The binder covers a patch of bacterial cytidine deaminase where several strands present leucine, isoleucine and aromatic side chains, bordered by a helix and by loops carrying charged residues. It is a helical minibinder of 72 residues that meets this patch mainly through its second and third helices.

Target sequence: MGLKMAKPSLMTASPKKALSKELMKRVKSAVRFSYAPYSKILVSAGLYCASGKIYTGVNIENSSYSLTMCAERIALFKAVSEGEKKFRLLLLYSPQLNFIMPCGACLQVLSEFAPDIIIVLMNENDELKFYPIKTLLTKPFTLPYNDNHVV

Starting binder: DEERVRRARADLVSADDPFDAVRRNRPAIALVSEDTQQRIYAALYGVLSGDAGDTEAERIASFRRSIAEILQ

Predicted structure:
């Protein structure tokens, strides 16, 4: 038997907007701000934090392509720079690609801050696929501090 | 194995915080089929949906019921 019983709730006529709809709407709206003149592939990301806040990002390409910043990295860095510590979901979207996956570099960056995050991929038909980050990058680089693995 | 999944189910159907419960049970969830894993994560995402209920408590209760059905 659970120790906690849910209280009855009184609801008025209008429920609050669903955060899942807000997350999807913001990601779809943000994608128009992508800067992708080289690949022509627009990507947006929505990061849902344990605080309940949502941060968005879009890919911003550079002619020196190693300087290109992926959508998920921008969303993450916005959140981190505002003090967020725990991340629940990262939604990725492209209107041109079916279920775009984060690249390995972005997975490495994400895993540093959000090892428990669930990556959510959305296609143009609002269909979703779910991957815990650890299924996509099972052995990220980490620095071995004070451990049997330190050489 | 079947016992770890059974323990995970019990934990998930009683969870006060579905995100934390899924996080701590991730190794057991990885043992079920990919289709079942997708259904579990979709149920977790549904905690954010107004269609699952108007309050957080109702959405959590909906999550618990979905898990019980998914992991019979």
């Amino acid at each position: 038997m659970g120790l906690k019983m849910a209280k009855p709730s009184l609801m008025t006529a209008s429920p609050k907007k669903a955060l899942s709809k807000e997350l999807m709407k913001r990601v779809k709206s943000a994608v128009r701000f992508s800067y992708a003149p080289y690949s022509k592939i627009l990507v947006s990301a929505g990061l849902y934090c344990a605080s309940g806040k949502i941060y968005t990002g879009v890919n911003i390409e550079n002619s020196s392509y190693s300087l290109t910043m992926c959508a998920e990295r921008i969303a993450l860095f916005k959140a981190v720079s505002e003090g967020e510590k725990k991340f629940r979901l990262l939604l990725l979207y492209s209107p041109q690609l079916n279920f775009i996956m984060p690249c390995g570099a972005c997975l490495q960056v994400l895993s540093e801050f959000a090892p428990d995050i669930i990556i959510v991929l959305m296609n143009e038909n609002d269909e979703l696929k779910f991957y815990p980050i650890k299924t996509l990058l099972t052995k990220p680089f980490t620095l071995p501090y004070n451990d049997n693995h330190v050489v | 194995d079947e016992e770890r999944v059974r323990r995970a189910r019990a934990d998930l159907v009683s969870a006060d915080d579905p995100f934390d419960a899924v996080r701590r049970n991730r190794p057991a969830i990885a043992l079920v089929s990919e289709d079942t894993q997708q259904r579990i994560y979709a149920a977790l995402y549904g905690v954010l949906s107004g269609d699952a209920g108007d309050t957080e408590a109702e959405r959590i209760a909906s999550f618990r019921r979905s898990i019980a059905e998914i992991l019979q």

All structures and binding effects here are model predictions, and experiments might show otherwise. Each mutant is made from the reference, meaning the best design so far, and compared with it.

The first mutant combines R26E and A42I, and the predicted verdict is strongly destabilizing for binding. In the starting binder, R26 on helix 2 forms a salt bridge with target D116, while A42 on helix 3 rests against target F130. The mutant cannot be placed reliably. Glutamate may repel the aspartate, or isoleucine may crowd the ring, but the two effects cannot be separated.

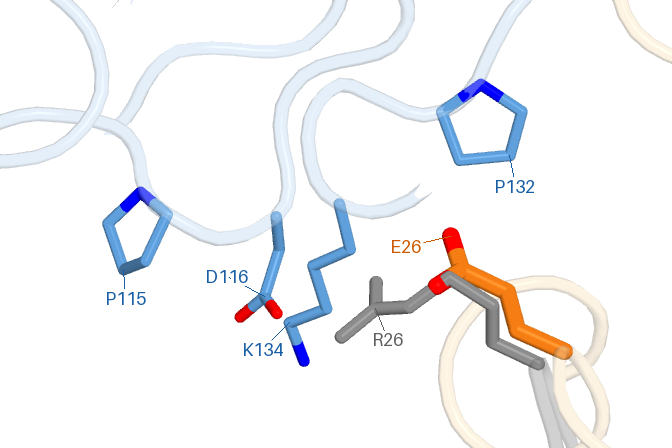
R26E near target D116, P132 and K134, with the old side chain gray, the new one orange and target residues blue. Only one of the repeated predictions is pictured each time, with dashes for its possible hydrogen bonds; the text goes by what most predictions agree on, which may be fewer bonds.

For Y45A with D51E, the computed call is improved binding. Binder Y45, on helix 3, lies against target S20, L89, L128 and F130 and hydrogen-bonds to the S20 backbone. Alanine keeps only L89 and F130, and the binder shifts. Its loop residue D51 has no steady partner, and E51 only grazes target K17. Perhaps the tyrosine fits awkwardly, though the contacts do not explain the gain. Both replacements enter the reference.

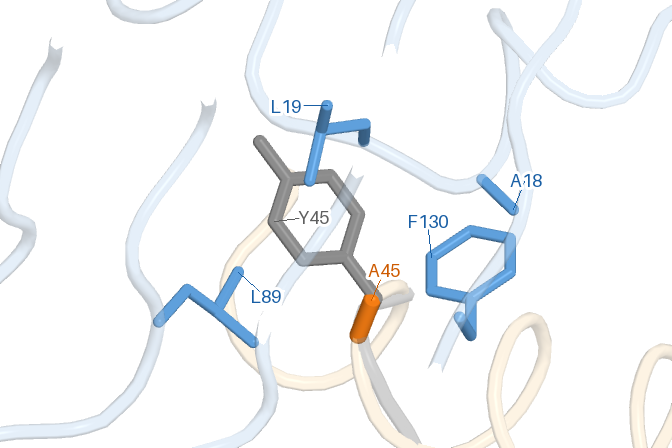
Y45A beside target L19, L89 and F130, with the old binder superimposed on the new pose.

With Q38H in place, the binder is predicted to underperform the reference. Its Q38, on helix 3, touches target K129 and F130 and hydrogen-bonds to the F130 backbone. Histidine preserves that bond but loses K129, and binder Y41 loses target F130. A rigid ring probably follows this strand less well than flexible glutamine, which stays.

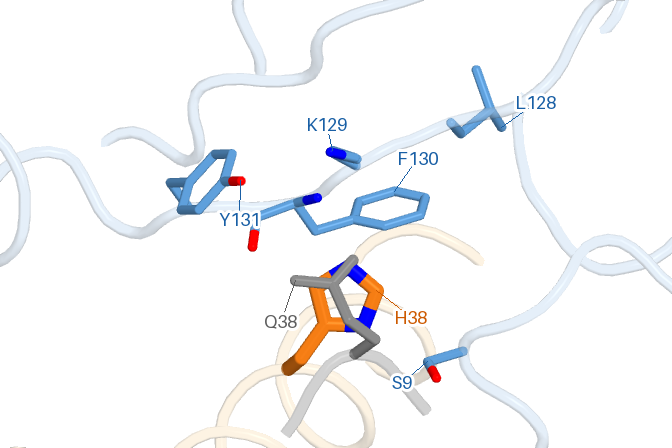
Q38H alongside target L128, K129, F130 and Y131.

The binder with L44K is expected to fall far short of the reference. Its L44, on helix 3, contacts target I118, and with lysine there no dependable complex emerges. The likely cost is a charge pressed against a nonpolar side chain, where it loses water without gaining a partner.

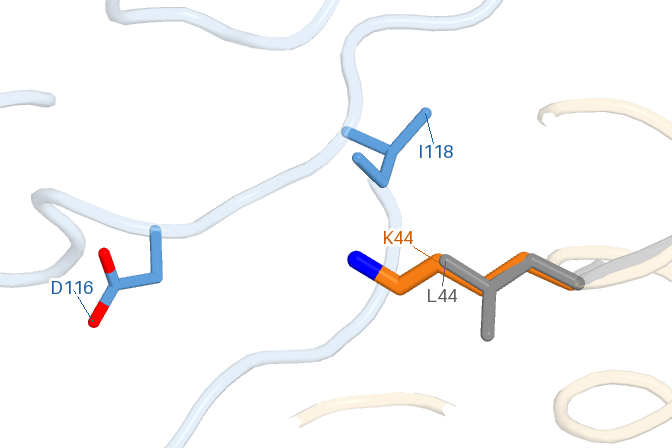
L44K near target D116 and I118, with the mutant overlaid on the reference pose.

Introduce R26H and A42M, and what you get is a steep decline in modelled binding. At binder position 26, histidine still touches target P132 but gives up K134 and the salt bridge with D116. Methionine at 42 keeps target F130 and extends to A18, and the pose moves. Either the shorter reach at 26 or the added bulk at 42 could be responsible.

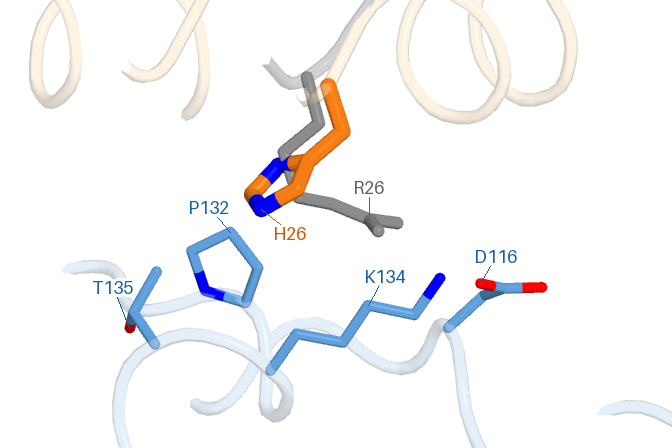
R26H among target D116, P132, K134 and T135.

The next replacement is Y41R, predicted to be highly destabilizing for binding. Binder Y41 spreads its ring from helix 3 across target I118, F130 and P132. The arginine mutant finds no convincing placement, which suggests that a flexible, charged side chain cannot substitute for a broad aromatic face on this nonpolar surface.

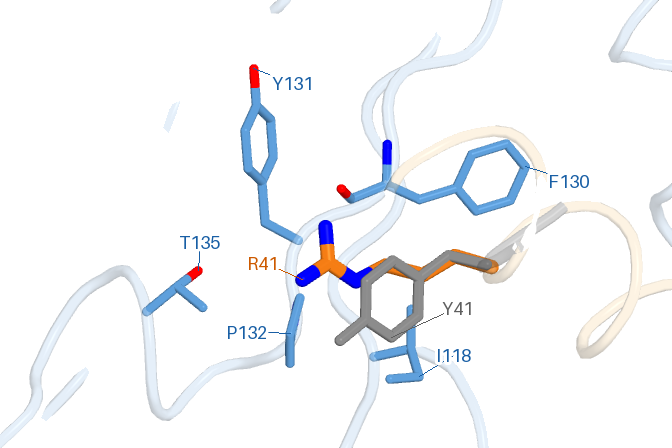
Y41R by target I118, F130 and P132, with the mutant superimposed on the reference pose.

For A45E with L48R, computed binding is greatly weakened. In the reference, A45 contacts target L89 and F130, while L48, a turn further along helix 3, contacts target Y48, R88 and L89. The mutant has no trustworthy pose. Both replacements bring charge onto largely hydrophobic ground, and the new arginine may also be repelled by target R88. Neither is kept.

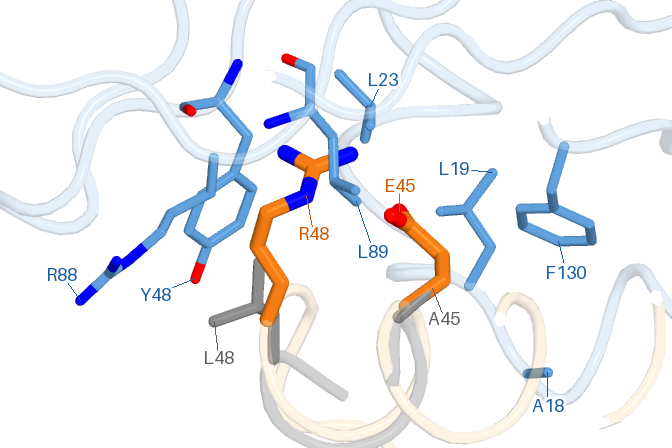
A45E and L48R overlaid on the reference pose, near target Y48, R88, L89 and F130.

With A45V in place, the binder outperforms the reference in predicted binding. Valine retains alanine's contacts with target L89 and F130 and adds I118. Its extra methyl groups plausibly fill space that alanine leaves empty, without burying any polar atom. This mutant becomes the reference.

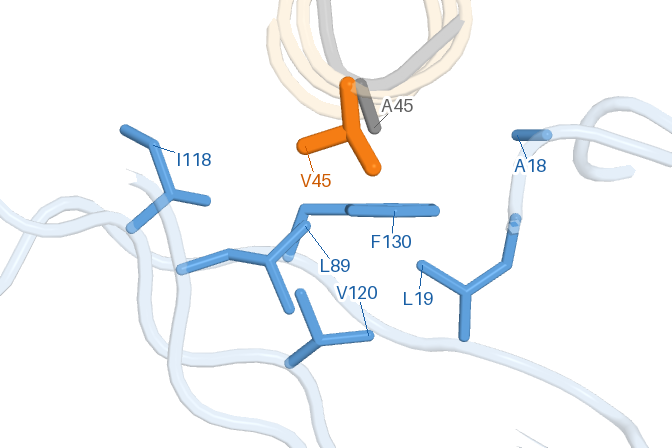
A45V facing target L89, I118, V120 and F130.

The binder with Q38Y is modelled as much weaker than the reference. Tyrosine touches target L10 and F130 but lacks glutamine's contact with K129 and its hydrogen bond to the F130 backbone. As with histidine, binder Y41 parts from target F130. Both rings seem to disturb the neighboring packing, and losing the hydrogen bond as well may explain the larger penalty here.

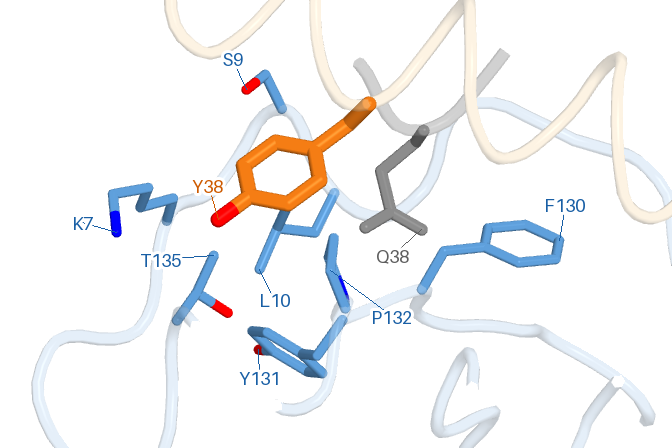
Q38Y near target S9, L10, F130 and Y131.

Introduce Y41L and A42V, and predicted binding drops sharply. Leucine at 41 holds target F130 and P132 but no longer reaches I118, while valine at 42 adds target P15 to the existing F130 contact. The binder shifts, and its G46 loses a backbone hydrogen bond with target A18. Hydrophobic character alone appears insufficient here, though we cannot tell which change of shape matters more.

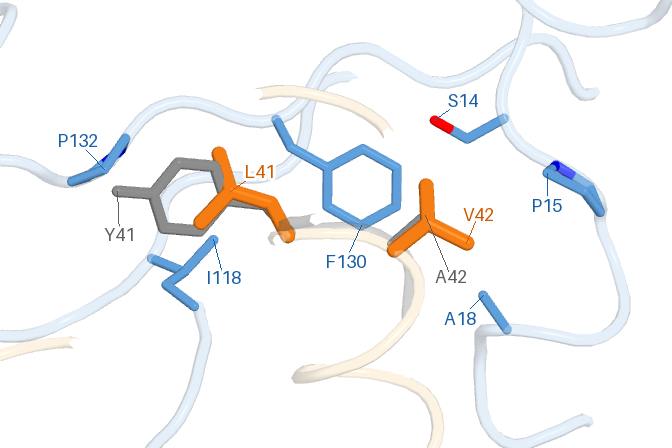
Y41L and A42V with target P15, I118, F130 and P132.

Now the replacement is R26K, and the computed verdict is destabilizing for binding. In the current reference, R26 lies against target P132 and K134, close to the latter's like charge. Lysine keeps P132 and forms a salt bridge with target D116, but leaves K134. Arginine's longer reach and flat end may be worth more than an exposed ion pair, so a new salt bridge is no guarantee of progress.

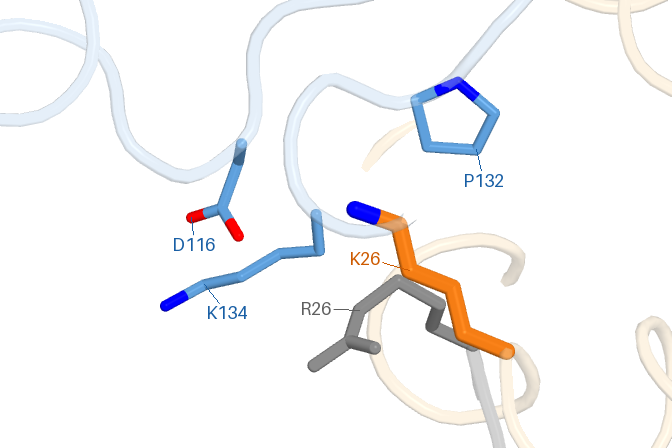
R26K beside target D116, P132 and K134.

For F19V with A42I, the prediction is much weaker binding than the reference. Binder F19, on helix 2, leans on target R88, whereas valine touches D116 instead. Isoleucine at 42 meets target P15 as well as F130. In the shifted pose, binder Y41 loses target I118 and binder G46 loses its bond to target A18. New polar contacts, including a salt bridge from binder R23 to target D116, apparently fail to compensate.

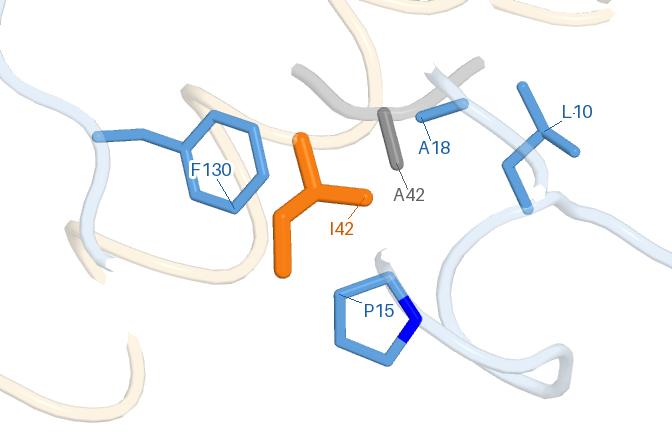
A42I among target L10, P15, A18 and F130.

With R23A and L44V in place, the binder is expected to outperform the reference. Alanine at 23, on helix 2, still touches target D116, while valine at 44 only brushes target I118. The gain may come from the accompanying change of pose: binder D17 and D20 form salt bridges with target R88 and K86, respectively, and binder F19 reaches target I118. Neither replacement can take sole credit, and both are carried forward.

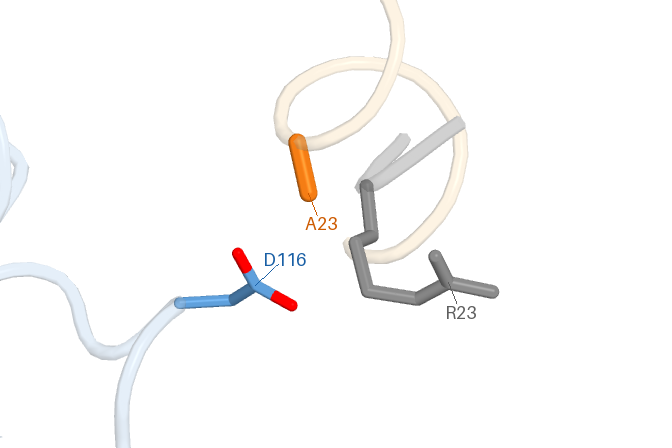
R23A next to target D116.

The binder with V45F is predicted to outbind the reference. Valine contacts target L19, L89, I118 and F130. Phenylalanine keeps L89 and F130 and trades the others for S20, M24 and L128. As the binder resettles, its L48 regains a backbone hydrogen bond with target L19. The ring covers much the same ground as the original tyrosine, so that residue's drawback may be its hydroxyl rather than its size, although the two sit in different backgrounds. F45 joins the reference.

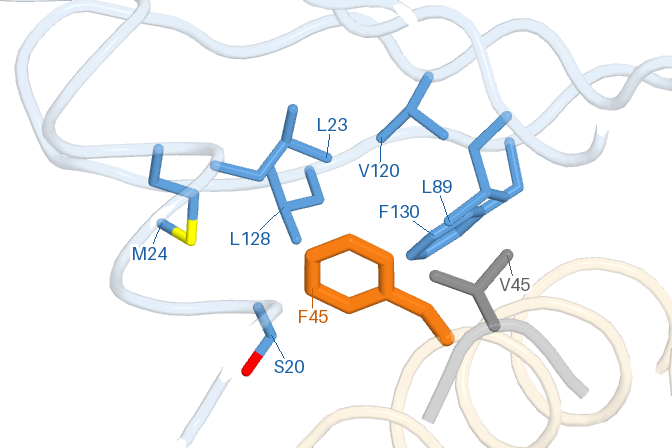
V45F surrounded by target S20, M24, L89, L128 and F130.

Introduce A23N, and the result is a decline in computed binding. Asparagine keeps alanine's contact with target D116 and adds a hydrogen bond to it, but binder R26 now sits near the like charge of target K134. A hydrogen bond that competes with water may earn too little to offset that repulsion.

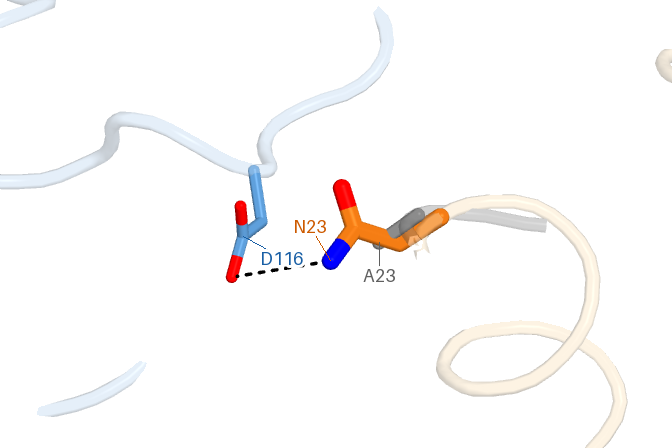
A23N beside target D116.

At the same position, A23Y is predicted to be severely destabilizing for binding. Tyrosine also touches target D116, but binder D20 comes close to that same negative charge, and binder R26 loses target P132. The large ring probably upsets the way helix 2 sits along this edge.

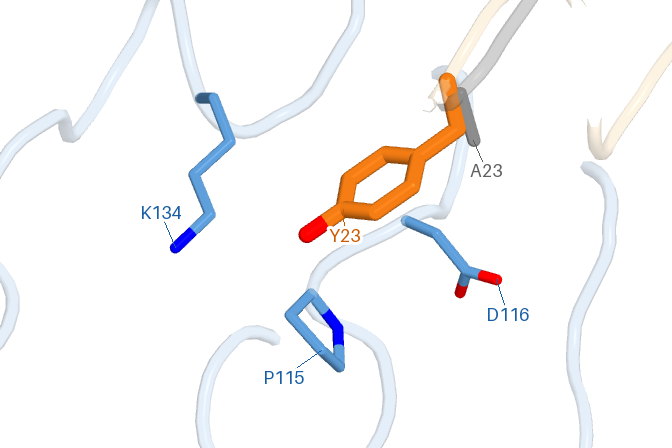
A23Y near target P115, D116 and K134.

The best design overall is therefore the reference established by V45F. It differs from the start by R23A, L44V, Y45F and D51E, and it is predicted to bind far better, with a confidently modelled interface.

Final binder: DEERVRRARADLVSADDPFDAVARNRPAIALVSEDTQQRIYAAVFGVLSGEAGDTEAERIASFRRSIAEILQ

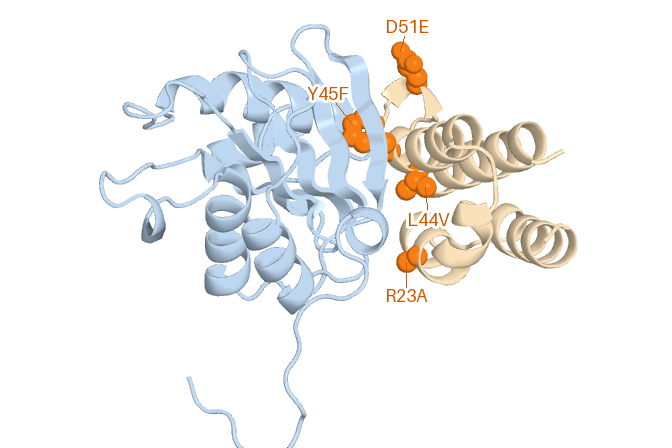
The final complex, with the target pale blue, the binder pale orange and side chains that differ from the start as orange spheres.

Against this target, the predictions favor a hydrophobic face on binder helix 3. Y41 spans target I118, F130 and P132, a large nonpolar side chain at 45, best phenylalanine, reaches target M24, L89, L128 and F130, and binder L48 holds target L19, S20 and Y48. Glutamine is preferred at binder position 38, where it bonds to the target backbone. Alanine is the safest choice at 42, since every mutant with something larger fares much worse, although each also carries a second replacement.

Around binder helix 2, the favored arrangement has F19 against target Y48, R88 and L89, aspartates at 17 and 20 facing target R88 and K86, a small residue at 23 and arginine at 26. The predictions argue against charge at binder positions 41 and 44, and probably at 45 and 48, against rings at 38, and against trading good packing for an extra hydrogen bond or salt bridge to target D116.